# Substitutions in a minibinder against aldehyde decarbonylase

The starting design was a 66-residue minibinder set against a largely helical face of aldehyde decarbonylase from *Prochlorococcus marinus*.

Target sequence: MPTLEMPVAAVLDSTVGSSEALPDFTSDRYKDAYSRINAIVIEGEQEAHDNYIAIGTLLPDHVEELKRLAKMEMRHKKGFTACGKNLGVEADMDFAREFFAPLRDNFQTALGQGKTPTCLLIQALLIEAFAISAYHTYIPVSDPFARKITEGVVKDEYTHLNYGEAWLKANLESCREELLEANRENLPLIRRMLDQVAGDAAVLQMDKEDLIEDFLIAYQESLTEIGFNTREITRMAAAALVS

Starting design: RRRREDYPIDPDLLKIYKELVKTYKFYAENGMFDEARKLLEKIDPLEQKENSLFLFFKVLFKFLPR

Structure prediction before any mutation:
């Protein structure tokens, strides 16, 4: 009696409500969108590794801690590479490299100028909040193999966020104006990236509104933890997003 | 760390911020920077309301870039 084990279609239709049915992980449409989303995640982890190592050149007394954070990113990259292989998807790495190019260029410029606060805002606040939002939104609509991996990764990403917050909090009085400028220059790039990825994310059933809200919660809480007050954050948001 | 479920939305405040941001964007796009700055000062008394910062940030973020 195969009907006593319930058909997969019936289980999918009845378990989570109409808007939360899982995608067809094997369809060409899903695999096509996944090829870009998976590549973005793989490239993001590689660039995070490289960026934390590079920050070590600006903070030589933190090199061992930064190497430990960078090593976590390589484990994450390996996990997400396995996620794509498990679905038979070839990651579109050329797309992903172009996707990150504006933020990477700004990071490299700041690095060459010795701007440690700007490097940390880009990598440890903006990119980490973007990643946390993506992973939280992805988990409930992911296949079981990717879900287990992504749940493990998101725990580590808060460690990276906490690192950036701690350094910036301790140094806020000396870097306040630099952080205002870095936010003005880089926050619009995150909005652009969310807009660029929204179509492919929707195919994976990752809701754009959820992505935006989770990013904003993580980022504004990080700014508050660092020591910016509500009026400062309000003006930071307006200066960056309306200009 | 807080999640979306921890950020209830006040619909009256959301409506206020939608109108404020729309007007702010109009002033900024037309070079009316003194008017834009003064409009932002209207947000200061609203800071006390629950999740005020999140709502303002969200409304700003959802407007399309130029």
């Amino acid at each position: 009696m195969p009907t006593l084990e319930m058909p997969v279609a019936a289980v999918l239709d009845s378990t989570v409500g109409s808007s939360e049915a899982l995608p067809d992980f094997t369809s060409d449409r899903y695999k096509d969108a996944y090829s870009r989303i998976n590549a973005i995640v793989i490239e993001g982890e590689q660039e995070a590794h490289d960026n934390y190592i590079a920050i070590g050149t600006l903070l030589p007394d933190h090199v061992e801690e930064l190497k430990r954070l960078a090593k976590m990113e390589m484990r994450h990259k390996k996990g997400f590479t396995a996620c794509g292989k498990n679905l038979g998807v070839e990651a579109d790495m050329d797309f992903a490299r172009e996707f990150f190019a504006p933020l990477r260029d700004n990071f490299q410029t700041a690095l060459g100028q010795g701007k440690t606060p700007t490097c940390l805002l880009i990598q440890a606040l903006l990119i980490e909040a973007f990643a946390i939002s993506a992973y939280h939104t992805y988990i409930p609509v992911s296949d079981p193999f990717a879900r287990k991996i992504t749940e493990g990764v998101v725990k580590d990403e808060y460690t990276h966020l906490n690192y950036g917050e701690a350094w910036l909090k301790a140094n806020l009085e000396s870097c306040r104006e630099e952080l205002l400028e870095a936010n003005r220059e880089n926050l619009p790039l995150i909005r652009r990236m969310l807009d660029q990825v929204a179509g492919d994310a929707a195919v994976l059933q990752m809701d754009k509104e959820d992505l935006i809200e989770d990013f904003l919660i993580a980022y504004q809480e990080s700014l508050t933890e660092i020591g910016f007050n509500t009026r400062e954050i309000t003006r930071m948001a307006a200066a960056a997003l309306v200009s | 760390r807080r999640r979306r479920e921890d950020y209830p939305i006040d619909p009256d405040l959301l409506k206020i911020y939608k109108e404020l941001v729309k007007t702010y964007k109009f002033y900024a796009e037309n070079g009316m920077f003194d008017e834009a700055r003064k409009l932002l000062e209207k947000i200061d008394p609203l800071e006390q309301k629950e999740n005020s910062l999140f709502l303002f940030f969200k409304v700003l973020f959802k407007f399309l870039p130029r």

Binder helix 3 laid F54, F57, L60 and F61 on a hydrophobic patch that included target L216, I217 and L241. Helix 2 faced target R231 and R235, while the arginine-rich N-terminal loop reached acidic target residues, including D210 and D214. All structures and binding effects described here were predicted by computation, not measured. Each design was compared with its parent, the best design up to that point.

## R2K

Binder R2, in the N-terminal loop, rested against target E221. With lysine there, predicted affinity decreased sharply. The complex could not be modelled reliably, so no contacts explained why a substitution that preserved the charge cost so much.

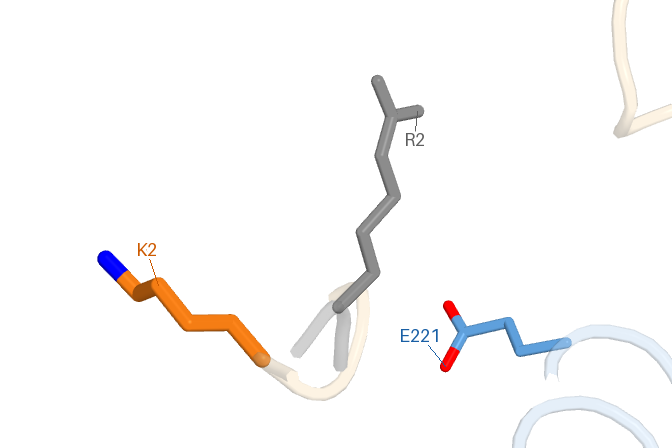
R2K beside target E221, with the old side chain in gray, the new one in orange and the target residue in blue. Here and below, any dashes link polar atoms that lie close in one sampled model; some don't hold up in repeat predictions, and the text doesn't count them.

## R2K+R4K+F61Y+F63E

Besides R2, this design replaced binder R4, salt-bridged to target D210 and D214; F61, nestled among target L194, I212, F215 and L216; and F63, whose backbone bonded to target R191. Predicted affinity was far lower, and no dependable binding mode emerged. R2K alone had done likewise, leaving the other substitutions impossible to judge.

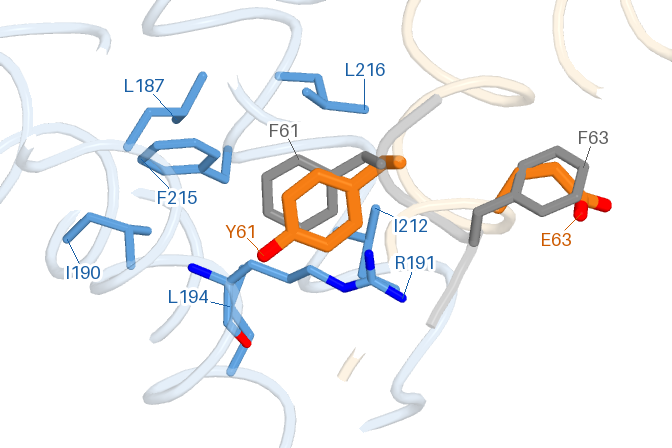
F61Y and F63E with target R191, L194, I212, F215 and L216.

## R3N+R4Y+A28Y

Binder R3 touched target H136, R4 paired with the target aspartates, and A28 grazed target V242. A large decrease in predicted affinity followed. The binder's placement was uncertain, but removing positive charge beside an acidic surface was a plausible cause.

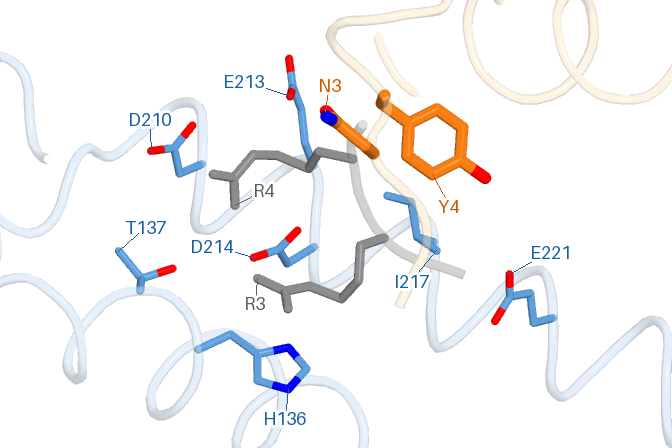
R4Y and R3N with target H136, D210, E213 and D214.

## D44M

On helix 2, binder D44 formed salt bridges with target R231 and R235. Predicted affinity was essentially unchanged, and the starting design remained the parent. Methionine lay along target R231, T234 and R235, where nonpolar packing may have offset the lost charge pairing.

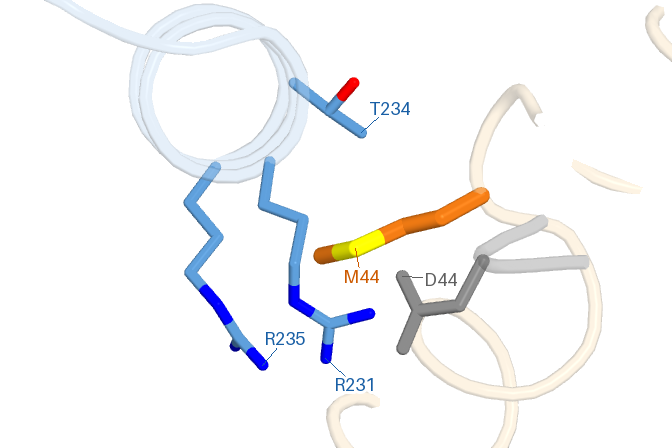
D44M with target R231, T234 and R235.

## K62E

Binder K62, on helix 3, was salt-bridged to target E209. Reversing its charge increased predicted affinity, and this design became the parent. The E62 backbone hydrogen-bonded to target R191, while binder L64 gained contact with target L187. Releasing the tie to target E209 may have let the binder's C-terminal end settle more favorably.

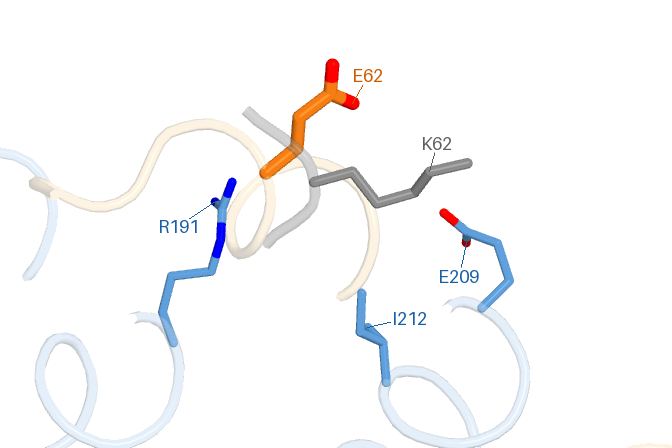
K62E with target R191, E209 and I212.

## R2K+R3S+E47V+F57L

In the parent, binder R2 paired with target E221, R3 touched target H136, E47 met target T230, and F57 sat in the hydrophobic patch. Predicted affinity was higher, and all four substitutions were carried forward.

The smaller L57 kept target L216, Y219, Q220 and I233 but gave up L187 and A237. Binder K2 and V47 stayed beside their former partners, and S3 brushed target I217. Leucine may have fitted more easily, although its effect was not isolated. The contacts did not explain why R2K was tolerated in this setting.

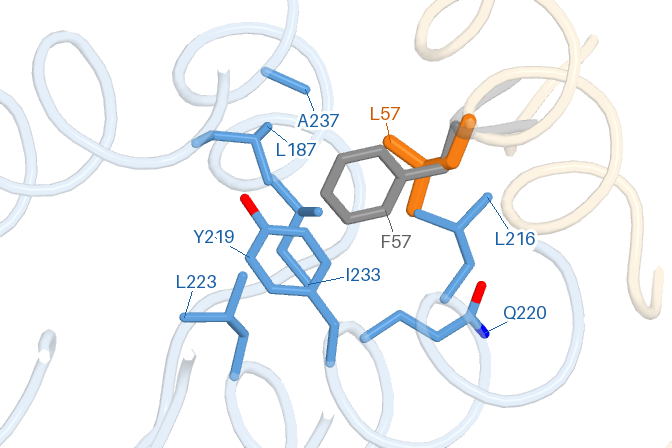
F57L with target L187, L216, Y219, Q220, I233 and A237.

## D44M+P45D+Q48E

Binder D44 paired with target R235, P45 had no lasting target contact, and Q48 touched target T230. Predicted affinity increased slightly, making this the new parent. Binder D45, E48 and the unchanged E41 all formed salt bridges with target R231, and M44 lay against target R231 and T234. Since D44M alone had been neutral in an earlier parent, the added acidic side chains were the likelier source of the gain.

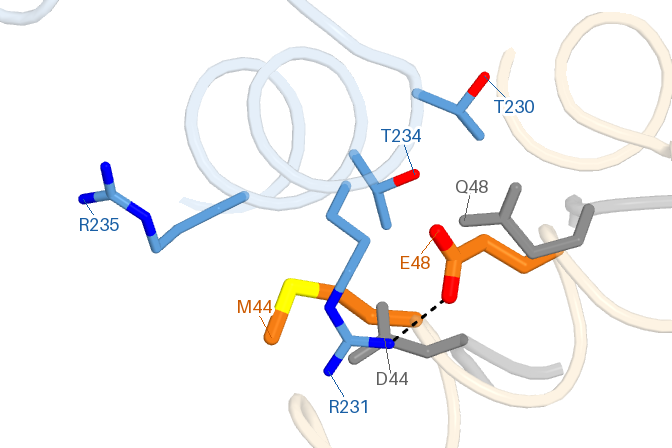
D44M and Q48E with target T230, R231, T234 and R235.

## R1M

Binder R1 leaned on target Y158 and hydrogen-bonded to target N162. Methionine left predicted affinity about the same and was not retained. It contacted target H136 and Y158, suggesting that packing could stand in for the hydrogen bond.

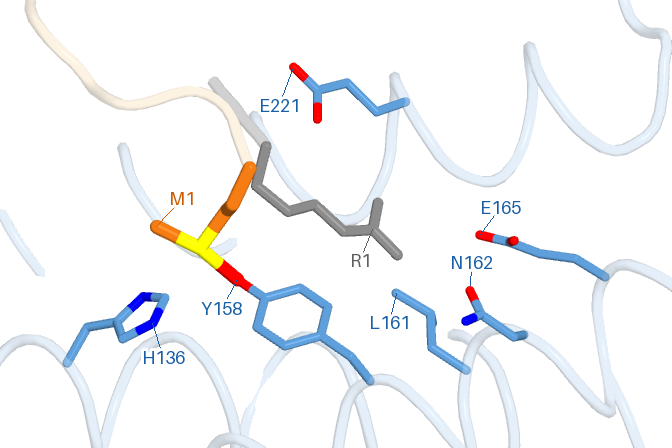
R1M with target H136, Y158 and N162.

## L53S

Binder L53 lay against target Q220 and I233. No appreciable change in predicted affinity resulted, so the parent stood. Serine hydrogen-bonded to target Q220 and binder L57 regained target I233, which together may have compensated for the smaller side chain.

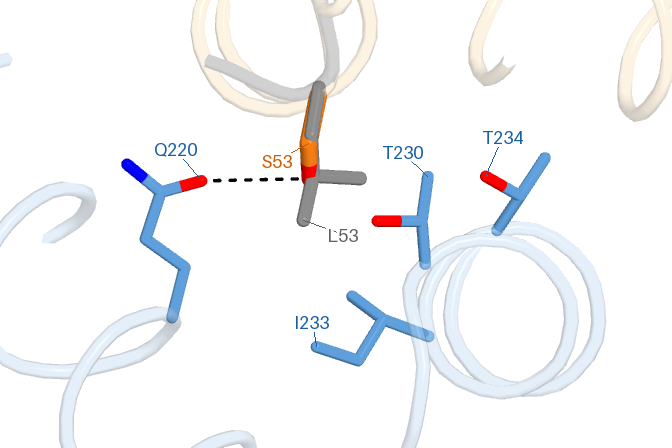
L53S with target Q220 and I233.

## K2R+S3R+M44A+L60A

Binder K2 touched target E221 and S3 skimmed target I217; M44 covered target R231 and T234, and L60 met target A237, A238 and L241. Predicted affinity was similar to that of the parent, which was kept. R2 and R3 formed salt bridges with target D210 and E213, respectively, whereas A44 retained only target R231 and A60 only target L241. New charge pairs may have balanced the reduced packing.

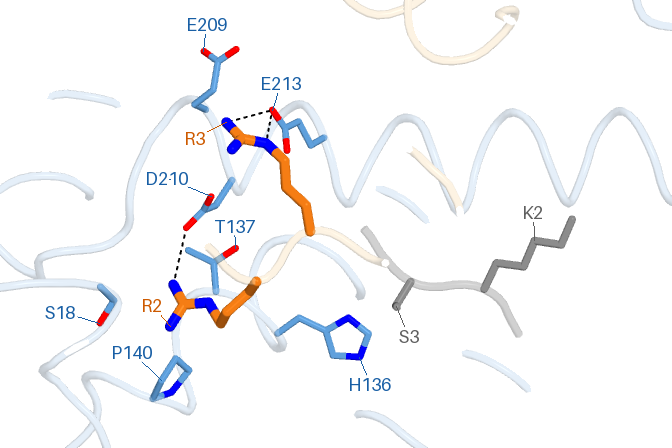
K2R and S3R with target P140, D210 and E213, the old binder superimposed on the new pose.

## K2R+L53S+E62L+L64F

K2R and L53S were combined here with substitutions at binder E62 and L64. Both of these bonded to target R191 through the backbone, and L64 also packed against target L187, R191, A240 and L241. Predicted affinity decreased.

R2 stayed by target E221, S53 again bonded to target Q220, and L62 lay on target E209 and I212 without its backbone bond. F64 kept its bond but lost the leucine's packing. As L53S alone was neutral, the disturbed C-terminal contacts offered a plausible explanation.

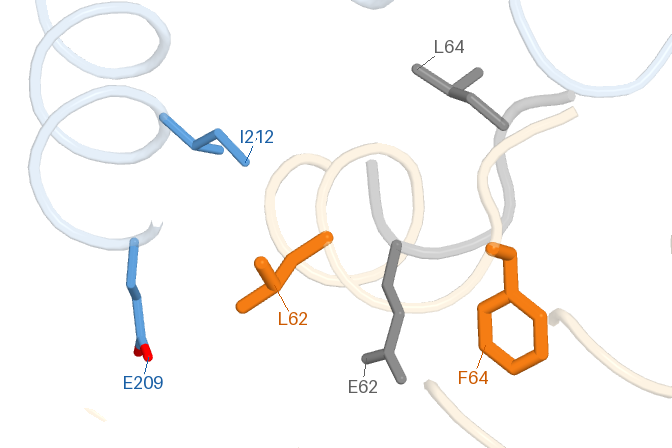
L64F and E62L with target E209 and I212, the old binder superimposed on the new pose.

## K25L

On helix 1, binder K25 made only glancing contact with target L241. Predicted affinity held steady, and the substitution was not adopted. Leucine engaged target L241 more fully, but binder Y24 lost target A238, perhaps cancelling any benefit.

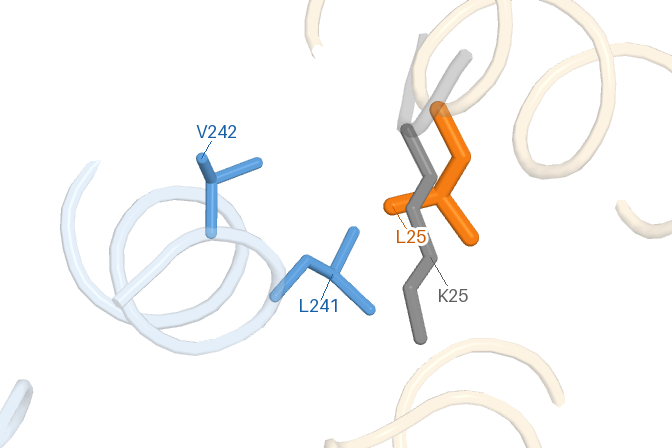
K25L with target L241 and V242.

## R1H+K25F+V47T

Binder R1 contacted target Y158 and N162, K25 grazed target L241, and V47 scarcely reached target T230 and T234. The design roughly matched the parent in predicted affinity and did not replace it. H1 kept target Y158, F25 rested on target L241, and T47 hydrogen-bonded to target T234. These contacts apparently offered little net advantage.

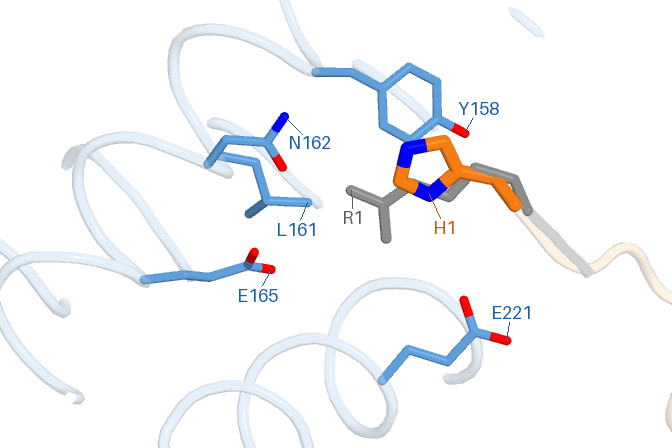
R1H with target Y158 and N162.

## S3L+Y24L+D45W+K58H

Binder S3 lay near target I217, and Y24 touched target A238 and L241. D45 was salt-bridged to target R231, and K58 to target E209 and E213. Predicted affinity hardly moved, leaving the parent in place.

L3 packed against target I217, L24 kept target L241, and W45 only brushed target R231. H58 hydrogen-bonded to both target glutamates. The salt bridges from binder positions 45 and 58 thus seemed dispensable, at least in this combination.

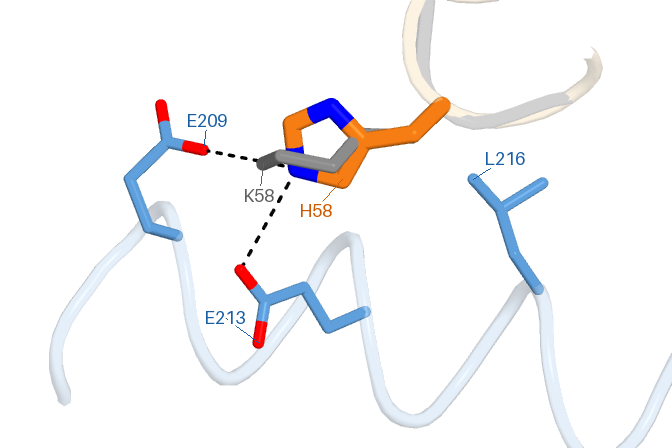
K58H with target E209, E213 and L216.

## Y7T+L53H+K58R

Binder Y7 lay on target I217 and hydrogen-bonded to target Q220 and E221; L53 touched target Q220 and I233, and K58 paired with target E209 and E213. Predicted affinity was lower than the parent's. T7 made no persistent contact, H53 shifted to target T230, and R58 preserved the salt bridges. Losing the tyrosine probably contributed, though the other substitutions could have as well.

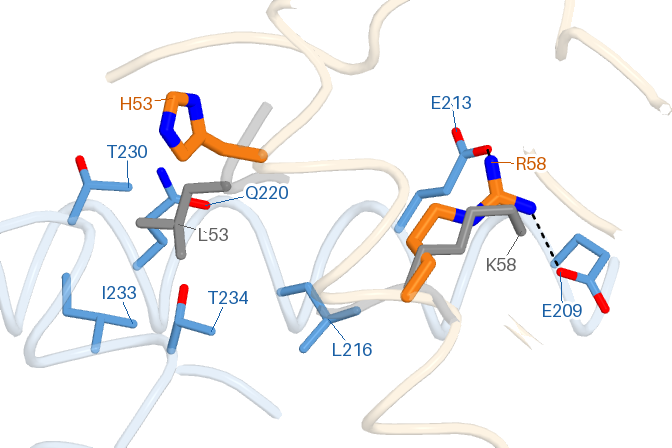
K58R and L53H with target E209, E213, Q220 and T230.

## Y7S+A28F+E62W

Binder Y7 engaged target I217, Q220 and E221, A28 touched target V242, and the E62 backbone bonded to target R191. Together, the substitutions decreased predicted affinity. S7 had no stable partner, F28 remained on target V242, and W62 kept the backbone bond while reaching target K208 and I212. Shortening residue 7 was again a likely factor, but removal of the charge at binder position 62 could not be excluded.

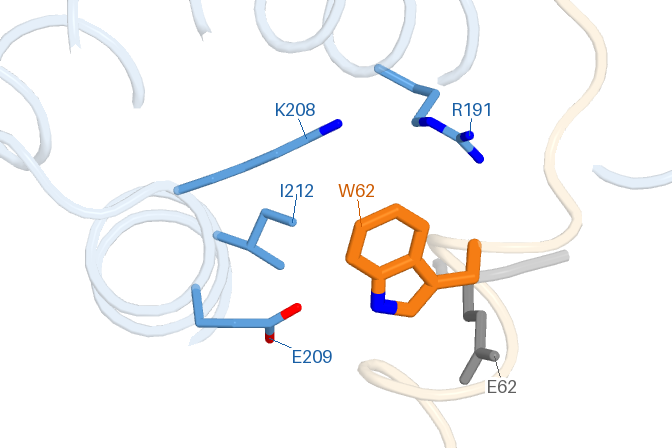
E62W with target R191, K208, E209 and I212.

## R2K+R3S+D44M+P45D+E47V+Q48E+F57L+K62E

The best design overall combined K62E, R2K+R3S+E47V+F57L and D44M+P45D+Q48E. Its predicted affinity was far higher than that of the starting design, and its interface was modelled with confidence.

Final design: RKSREDYPIDPDLLKIYKELVKTYKFYAENGMFDEARKLLEKIMDLVEKENSLFLFLKVLFEFLPR

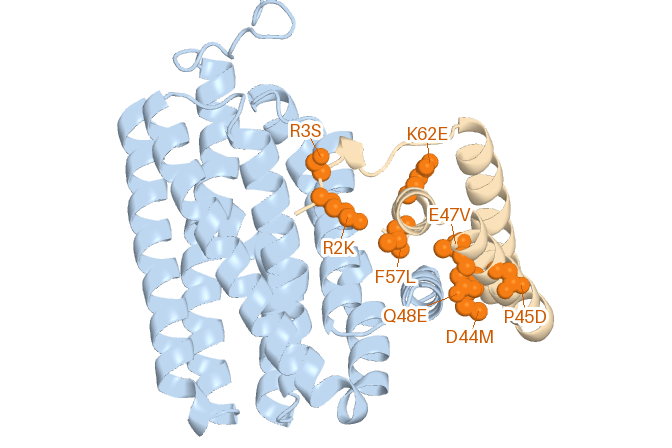
The final complex, with the target in pale blue, the binder in pale orange and the side chains that differ from the start as orange spheres.

The predictions favored a hydrophobic center, with binder F54, L57, L60 and F61 covering the target surface around L216 and L241, extended by binder L64 toward target L187. Around it, they favored complementary charge: binder R4 against target D210 and D214, a basic or hydrogen-bonding residue 58 against target E209 and E213, and, more modestly, acidic residues on helix 2 around target R231. Glutamate in place of lysine at binder position 62 was the only substitution shown to raise predicted affinity by itself.

Binder positions 1, 25, 44 and 53 tolerated the single substitutions tried. The predictions argued against shortening binder Y7, stripping arginines from the N-terminal loop without other changes nearby that accommodate it, and placing bulky hydrophobic residues at position 62 or phenylalanine at 64, although most of these cautions rested on designs carrying several substitutions.